# Fitting a minibinder to maleylacetoacetate isomerase

The surface this binder covers is a patch of strands bordered by helices and loops, where nonpolar side chains lie among charged ones. It belongs to maleylacetoacetate isomerase/maleylpyruvate isomerase from Pseudomonadota, and the binder is a helical protein of 65 residues. All structures and binding outcomes here are computed; none is measured.

Target sequence: MSTLALYTYFRSSAAYRVRIALNLKGLTAEQVPVHLLRDGGEQLKPGYLELNPQGQLPTLAVIDDAVGGSRHLLTQSLAIVEYLEEVHPTPALLPTDPIARAQARAVALAIACDIHPLNNLRVQKYLKGEMGVDEERAGRWVRHWMETGLAAVEAMVKPHAGRFCFGDTPGLADLVLVPQMFNARRFNADLGACPTLVAIDAAASALPAFADAAPERQADAPA

Starting binder sequence: NESDPNSPAGRRLRRAKIAVLLFRPPDSSPAGLDALYERVRDHRGTFGVDVDRALFDRALALANQ

Predicted starting complex, target first:
């Protein structure tokens, strides 16, 4: 028997990706909340750093329940999704063609590596605290990088788009995109240059796998 | 009610069980289990649950099934 446990926060964009992936694969994981704001951030406390030395969410625990069974702590949302794809290949999150696989990964990486990190909570805290950036200018930072990055993602996705980023089946690119679109709306980014991404986000968010993963539906969301 | 997996009490029990599954000592010695209880009690942020001894003991029993 094995147990999955996801260390998560309802509004963590990267944890949101893994919640969607678990739902698309029909997998259940225990949701273990780690509060990113309480006490200066529980992810930065020694107890959590023992699980994930980057002090970030998510962490997926993969446990063989047997006495003496294996216990693994997986980090990085895209590595976790690749793990889930390898051990539960159906339904597939990536196309079979190697060129199409690379193109889908490029969309996911453009968001996970080049957009999301620049608008992450820890960057905002450093800008406002250490660098003295006021609230208005910190907000302009977030919107600028989201708008610039998502305009590029729009162009990358447009040649492949159907109902979703790569045709009519949701996959890796979609499960990374939807959390980024959620954050873009939270921070009032202008999405006027991204009509394809807006349409895909609406279509994907209507699916139960995506809707059930939404931040406001998580047990740790504020009432 | 701890038997309802969707209740707050049921979620607390399962989170305590996760902590036990991850960190229980291989020999299950009384001293090792006492140390585990203190670790889980003292590191709420890591385990996502406030645990007292009674909840810990129930979680341990479930993990040992």
């Amino acid at each position: 028997m094995s147990t999955l446990a996801l260390y998560t926060y309802f509004r963590s964009s990267a944890a949101y990706r893994v919640r969607i992936a678990l739902n698309l694969k029909g997998l259940t994981a225990e949701q273990v909340p780690v509060h990113l704001l309480r006490d200066g951030g529980e992810q930065l406390k020694p107890g959590y750093l023992e699980l994930n030395p980057q002090g970030q969410l998510p962490t997926l625990a993969v446990i063989d329940d047997a006495v003496g069974g294996s216990r693994h702590l997986l980090t990085q949302s895209l590595a976790i999704v690749e793990y889930l794809e390898e051990v539960h290949p159906t339904p597939a999150l990536l196309p079979t063609d190697p060129i199409a696989r690379a193109q889908a990964r490029a969309v996911a990486l453009a968001i996970a590596c080049d957009i999301h990190p620049l608008n992450n909570l820890r960057v905002q805290k450093y800008l406002k605290g250490e660098m003295g950036v006021d609230e208005e200018r910190a907000g302009r930072w977030v919107r600028h990088w989201m708008e610039t990055g998502l305009a590029a993602v729009e162009a990358m996705v447009k040649p492949h788009a159907g109902r979703f980023c790569f045709g009519d089946t949701p996959g890796l690119a979609d499960l990374v995109l939807v959390p980024q679109m959620f954050n873009a709306r939270r921070f009032n980014a202008d999405l006027g240059a991204c009509p394809t991404l807006v349409a895909i986000d609406a279509a994907a968010s209507a699916l139960p796998a995506f809707a059930d993963a939404a931040p406001e539906r998580q047990a740790d969301a504020p009432a | 009610n701890e038997s309802d997996p969707n209740s707050p009490a049921g979620r607390r029990l399962r989170r305590a069980k996760i902590a036990v599954l991850l960190f229980r000592p291989p020999d299950s010695s009384p001293a090792g289990l006492d140390a585990l209880y203190e670790r889980v009690r003292d590191h709420r942020g890591t385990f996502g649950v406030d645990v007292d001894r009674a909840l810990f003991d129930r979680a341990l029993a479930l993990a040992n099934q």

Each trial alters the reference, meaning the best design so far, and its changes are carried forward only if they improve on it. Residues belong to the binder unless marked as the target's.

## Trial 1: G48F

G48 lies in a loop, grazing target V32 and P33. Is the G48F variant a stronger binder than the starting design?

Prediction: No, far weaker. The variant cannot be placed on the target with confidence. The loop may need glycine's flexibility, or there may be no room for a ring.

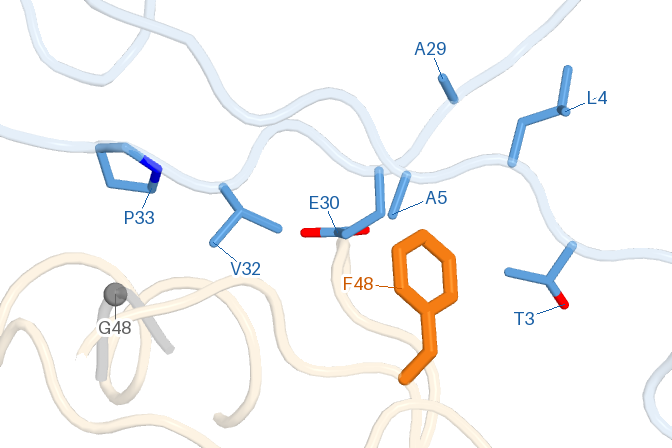
G48F laid onto the earlier pose near target E30, V32 and P33, with the old residue gray, the new orange and the target's blue. Only one of the repeated predictions is pictured each time, with dashes for its possible hydrogen bonds; only those that persist from model to model count as bonds in the text.

## Trial 2: R14F and F47Y

R14, in the first helix, rests against target E30 and forms a salt bridge with it. F47, in the second, brushes target V32. How should the R14F/F47Y variant rank in binding?

Prediction: Below the reference. No reliable bound structure emerges. Losing the charge pair is a plausible cause, but the added hydroxyl at position 47 could also contribute.

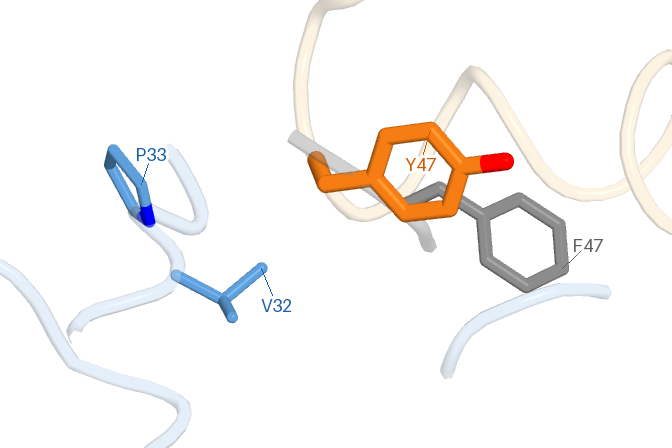
F47Y beside target V32 and P33.

## Trial 3: L22V and F23D

Near the end of the first helix, L22 nestles against target Y7, A61 and I63, and its backbone hydrogen-bonds to target R71. F23 leans on target L51. Does binding go up, go down or stay flat after L22V and F23D?

Prediction: Down. V22 keeps the backbone bond but loses the packing, D23 finds no steady partner, and R24 loses its backbone bond to target R71. Both new side chains probably cover less nonpolar surface, though their effects cannot be separated.

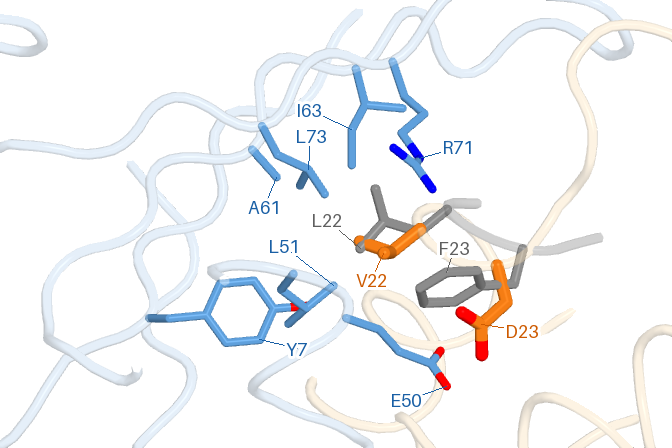
L22V and F23D with target Y7, L51, A61, I63 and R71.

## Trial 4: L21M

L21, in the first helix, sits against target I63 and D65. Would passing over L21M mean missing a better binder?

Prediction: No, binding declines. The binder's placement is uncertain, so contacts cannot explain the result. Methionine is also nonpolar, which suggests that leucine's branched shape matters.

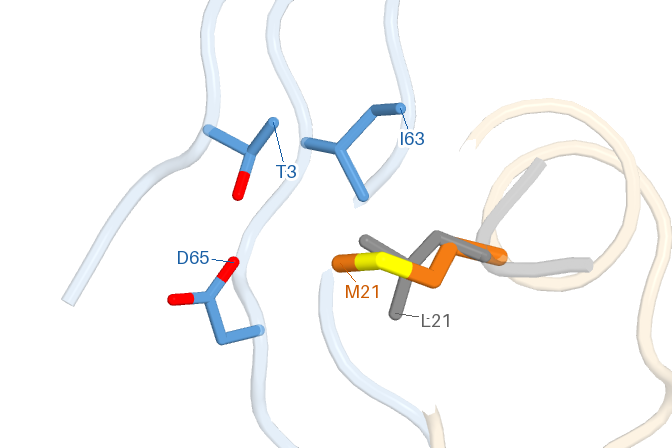
L21M near target T3, I63 and D65.

## Trial 5: P26N and S28T

P26 and S28 occupy the loop between the helices, and neither touches the target consistently. After P26N and S28T, does the binder attach better?

Prediction: Yes, it attaches better. T28 meets target V67, while N26 skims target V67, G68 and R71. Elsewhere, I18 gains target V32, L22 trades target Y7 for target L73, and R44 leaves the like charge of target R38 to pair with target E50.

Threonine's extra methyl group suits a valine neighbor, and removing proline may let the loop settle, but neither change is tested alone. Both enter the reference.

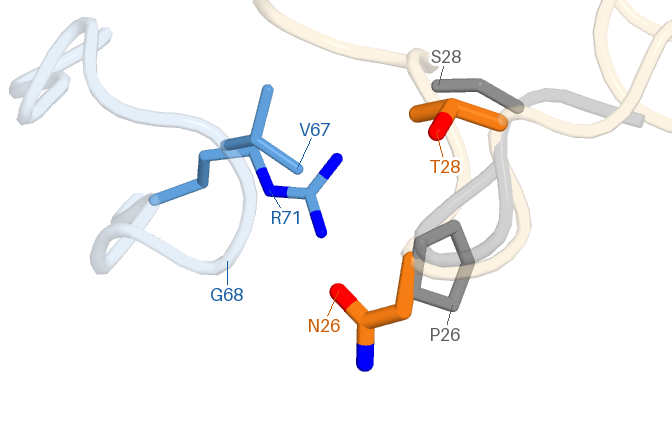
P26N and S28T beside target V67, G68 and R71.

## Trial 6: R11L and R39H

R11, in the first helix, touches target A219, and R39, in the second, forms a salt bridge with target E50. True or false: R11L with R39H boosts affinity.

Prediction: False; affinity stays about level. L11 has no lasting contact, H39 only grazes target E50, and R44 loses its bridge to that residue. New packing, of F23 against target E50 and H43 against target G47, may compensate. Neither change is kept.

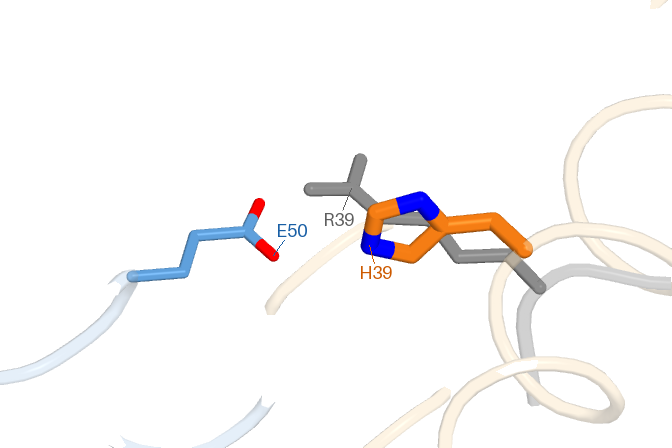
R39H beside target E50.

## Trial 7: L33Q

L33 sits in the second helix without a steady target contact. Is the L33Q variant a stronger binder than the reference?

Prediction: No, weaker. Q33 also lacks a steady partner, so the effect appears indirect. H43 and T46 gain contacts, while I18, R44 and F47 lose some. Leucine may support the binder's own fold in a way that polar glutamine cannot.

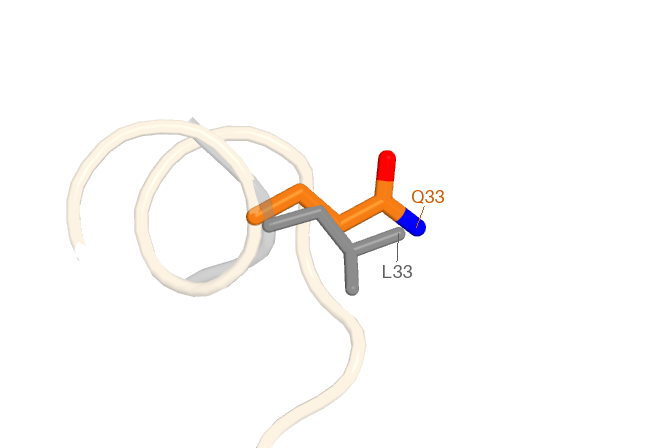
L33Q, with no target residue near enough to draw.

## Trial 8: F23K

F23 lays its ring against target L51. Where should the F23K variant rank in binding?

Prediction: Below the reference. K23 forms a salt bridge with target E50, but R39 loses its own, and I18 and L22 shed some packing. Lysine seems to give up a nonpolar contact merely to take over an existing charge pair.

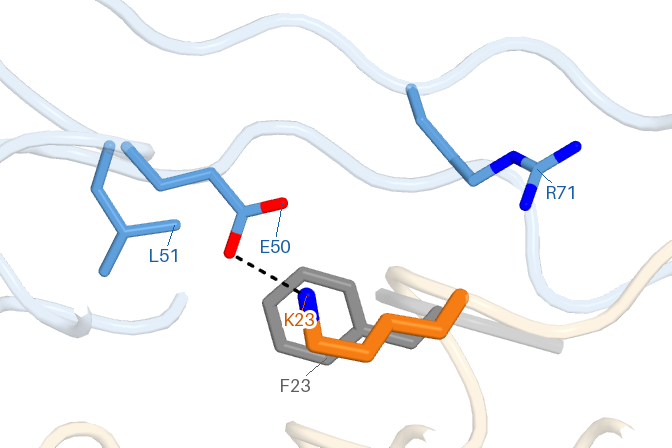
F23K with target E50, L51 and R71.

## Trial 9: L21F

In the current reference, L21 fits against target T3, I63 and D65. Up, down or flat: where does binding go after L21F?

Prediction: Sharply down. The modelled complex has no dependable arrangement. Together with L21M, this suggests a site sensitive to shape, where an aromatic ring is too bulky.

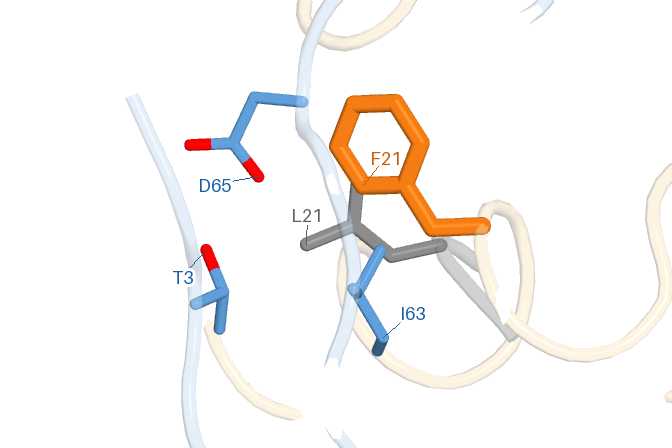
L21F near target T3, I63 and D65.

## Trial 10: R24M and G45P

R24, in the connecting loop, hydrogen-bonds to the backbone of target D65, lies along target V67, and bonds through its own backbone to target R71. G45, in the second helix, lightly touches target Y7 and V32. Would leaving out R24M and G45P mean missing a better binder?

Prediction: No, binding declines steeply. M24 loses the bond to target D65 but keeps the other contacts, and P45 presses against target Y7, V34 and Y48. The binder shifts, rearranging contacts along its first helix. The missing hydrogen bond, proline's constraint on the helix, or both could be responsible.

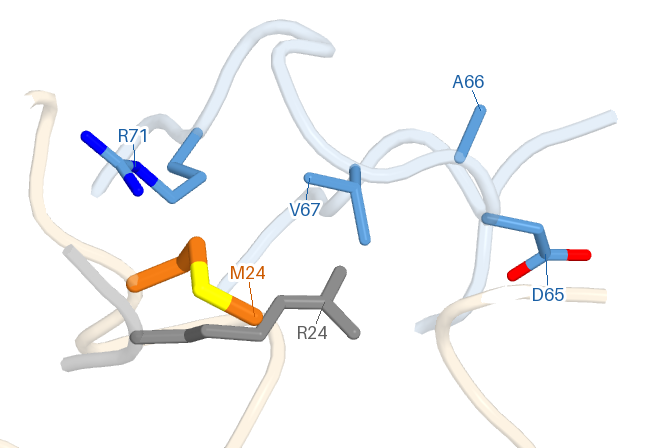
R24M beside target D65, A66, V67 and R71.

## Trial 11: R24Y

This change affects only R24, the partner of target D65, V67 and R71. Does the binder attach better after R24Y?

Prediction: No, it attaches far less well. Y24 retains target V67 and R71 but loses the bond to the backbone of target D65. The binder again shifts, and I18, R44 and F47 lose contacts as R15 and L21 gain others. Since methionine and tyrosine both preserve the local packing, arginine's hydrogen-bonding tip probably holds the binder in position.

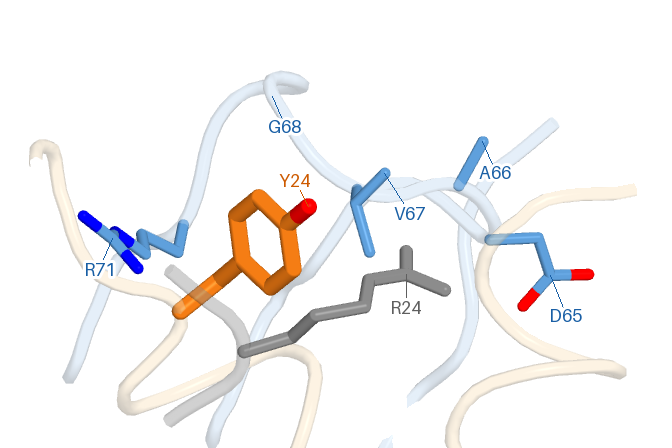
R24Y beside target D65, V67, G68 and R71.

## Trial 12: R15Q

In the reference, R15 of the first helix rests on target P33. True or false: R15Q raises affinity.

Prediction: True, affinity rises greatly. Q15 hydrogen-bonds to the backbone of target Q31 and lies against target V32. H43 also gains target L51, while R44 loses its bridge to target E50.

Arginine makes the same backbone bond in the starting design, so glutamine's advantage may be a shorter, neutral side chain that holds it more readily. R15Q joins P26N and S28T in the reference.

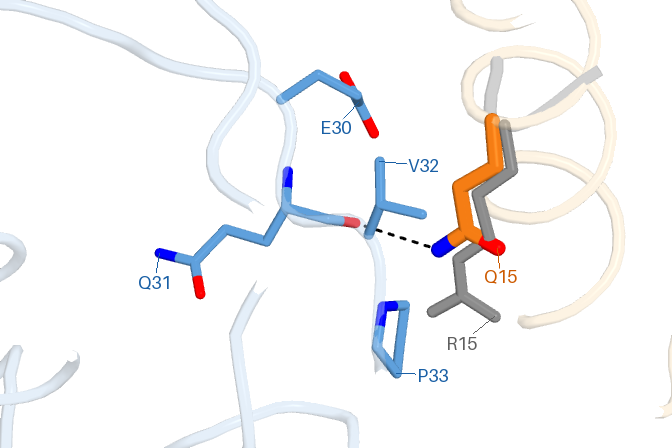
R15Q alongside target E30, Q31, V32 and P33.

## Trial 13: Q15L

Q15 now bonds to the backbone of target Q31 and touches target V32. Is the Q15L variant a stronger binder?

Prediction: No, much weaker. L15 contacts target V32 and P33, but its side chain cannot hydrogen-bond. N26 also loses its bond to the backbone of target G68, and H43 parts from target L51. Leucine is close to glutamine in size, which points to the amide as the useful feature.

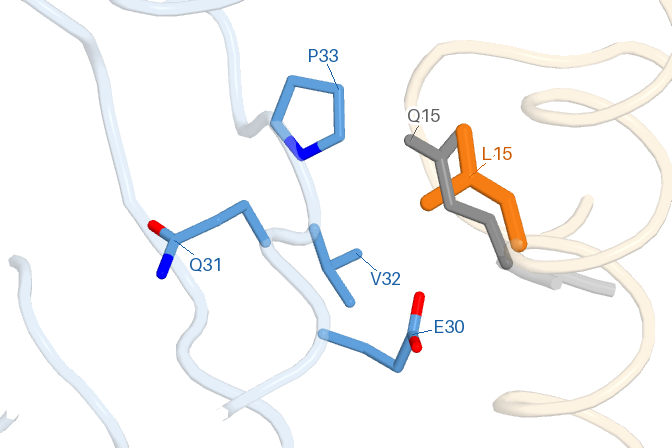
Q15L alongside target E30, Q31, V32 and P33.

## Trial 14: R14N and R44H

R14 provides packing and a salt bridge at target E30, while R44, in the second helix, just reaches target V32. How should the R14N/R44H variant rank in binding?

Prediction: Far below the reference. N14 makes only a hydrogen bond to target E30, and H44 has no stable contact. H43 gains a bond to target E50, while F47 loses target Y7. Both variants lacking R14 fare worse, suggesting that its charge and reach matter, although each carries a second change.

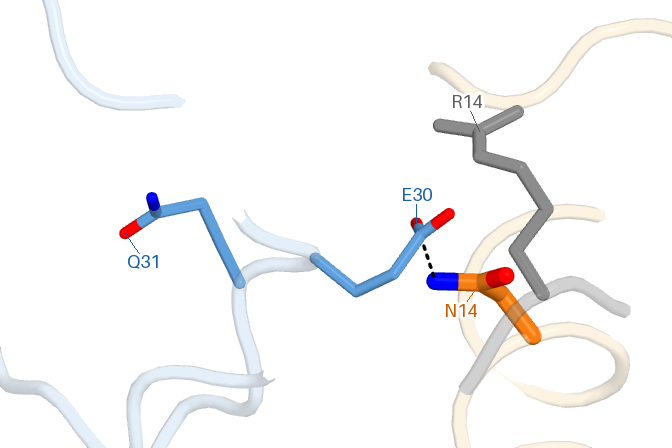
R14N beside target E30 and Q31.

## Trial 15: L22T and R24Q

L22 covers target Y7 and I63, and R24 engages target D65 and V67. Both bond through their backbones to target R71. Is binding up, down or flat after L22T and R24Q?

Prediction: Far down. There is no trustworthy placement from which to read contacts. Threonine may be too short and polar for the nonpolar patch, and glutamine may fall short of the target's loop backbone.

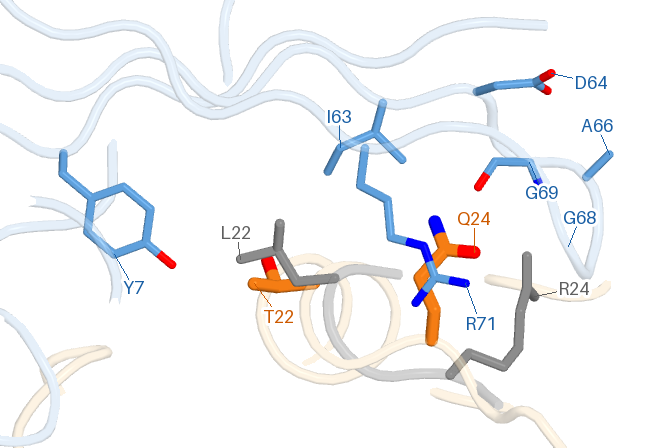
L22T and R24Q laid onto the earlier pose near target Y7, I63, A66 and R71.

## Trial 16: H43F and F47M

In the second helix, H43 hydrogen-bonds to target Y7 and sits against target Y7 and L51. F47 now lies among target Y7, V34, E42 and Y48, its backbone bonded to target R38. Would skipping H43F and F47M mean missing a better binder?

Prediction: No, the variant binds about the same. F43 loses the hydrogen bond but keeps the packing and adds target G47. M47 retains every partner except target E42. Sizeable side chains covering this surface may be enough, though opposing effects could cancel. The reference stands.

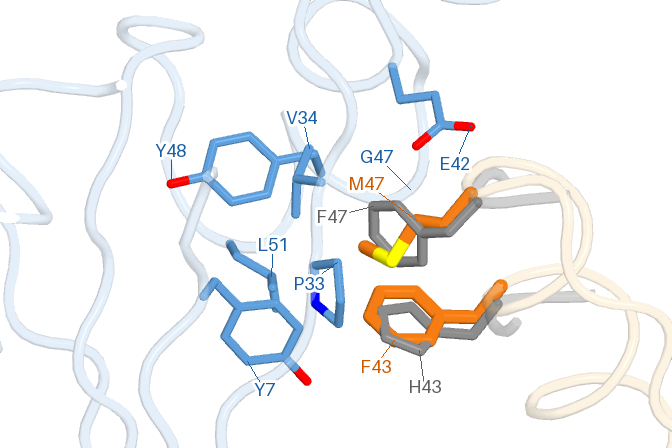
H43F and F47M with target Y7, V34, E42, G47, Y48 and L51.

## Trial 17: L22M

L22 meets target Y7 and I63 with its side chain and target R71 with its backbone. Does the binder attach better after L22M?

Prediction: No, about as before. M22 preserves the packing without the backbone bond. T46 gains a backbone bond to target K45, and I18 loses target V32. Methionine probably offers the nonpolar reach that valine and threonine lack. The change is not carried forward.

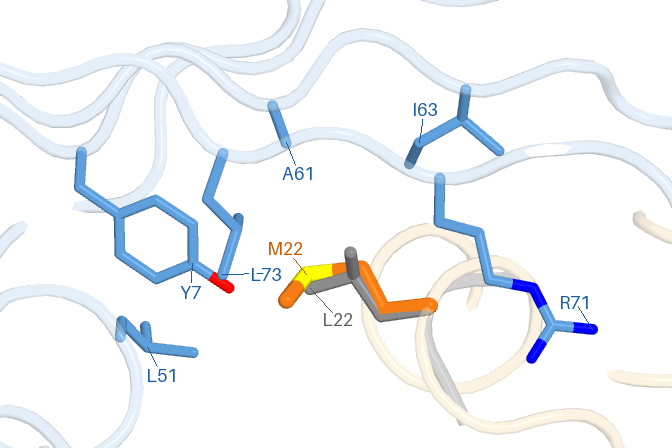
L22M with target Y7, I63 and R71.

## What this target wants from a binder

The best design carries R15Q, P26N and S28T, and is predicted to bind far better than the starting design, with a confidently modelled interface.

Final binder sequence: NESDPNSPAGRRLRQAKIAVLLFRPNDTSPAGLDALYERVRDHRGTFGVDVDRALFDRALALANQ

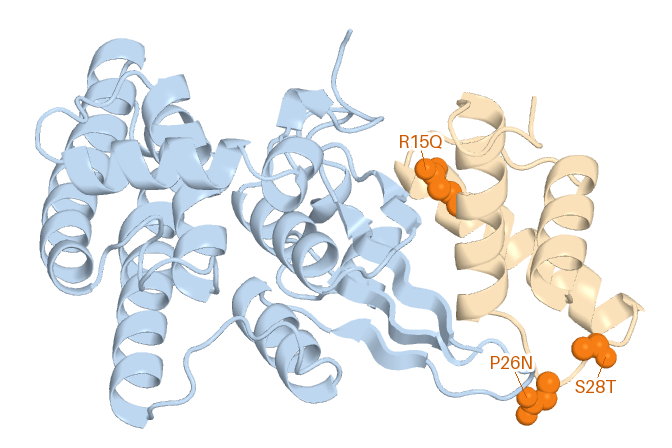
The final complex, with the target pale blue, the binder pale orange and the side chains from R15Q, P26N and S28T as orange spheres.

Along the first helix, the predictions favor glutamine at position 15, bonded to the backbone of target Q31, and probably arginine at 14, paired with target E30. I18, never varied, covers target A5, E30 and V32. Position 21 prefers leucine to methionine or phenylalanine, whereas 22 accepts leucine or methionine against target Y7 and I63. Phenylalanine fares better than the charged residues tried at 23.

In the connecting loop, the predictions favor arginine at 24, reaching the backbone of target D65, and the pairing of N26 with T28; in the final model, N26 bonds to the backbone of target G68. In the second helix, positions 43 and 47 cover the area around target Y7, where histidine with phenylalanine serves about as well as phenylalanine with methionine. The contacts of R11 and R39 appear replaceable.

The predictions argue against a bulky ring in place of G48, a polar replacement for L33 and, less certainly, short side chains at 22. They also discourage giving up a side chain's hydrogen bond to the target's backbone for packing alone: at positions 15 and 24, that exchange accompanies large losses in predicted binding.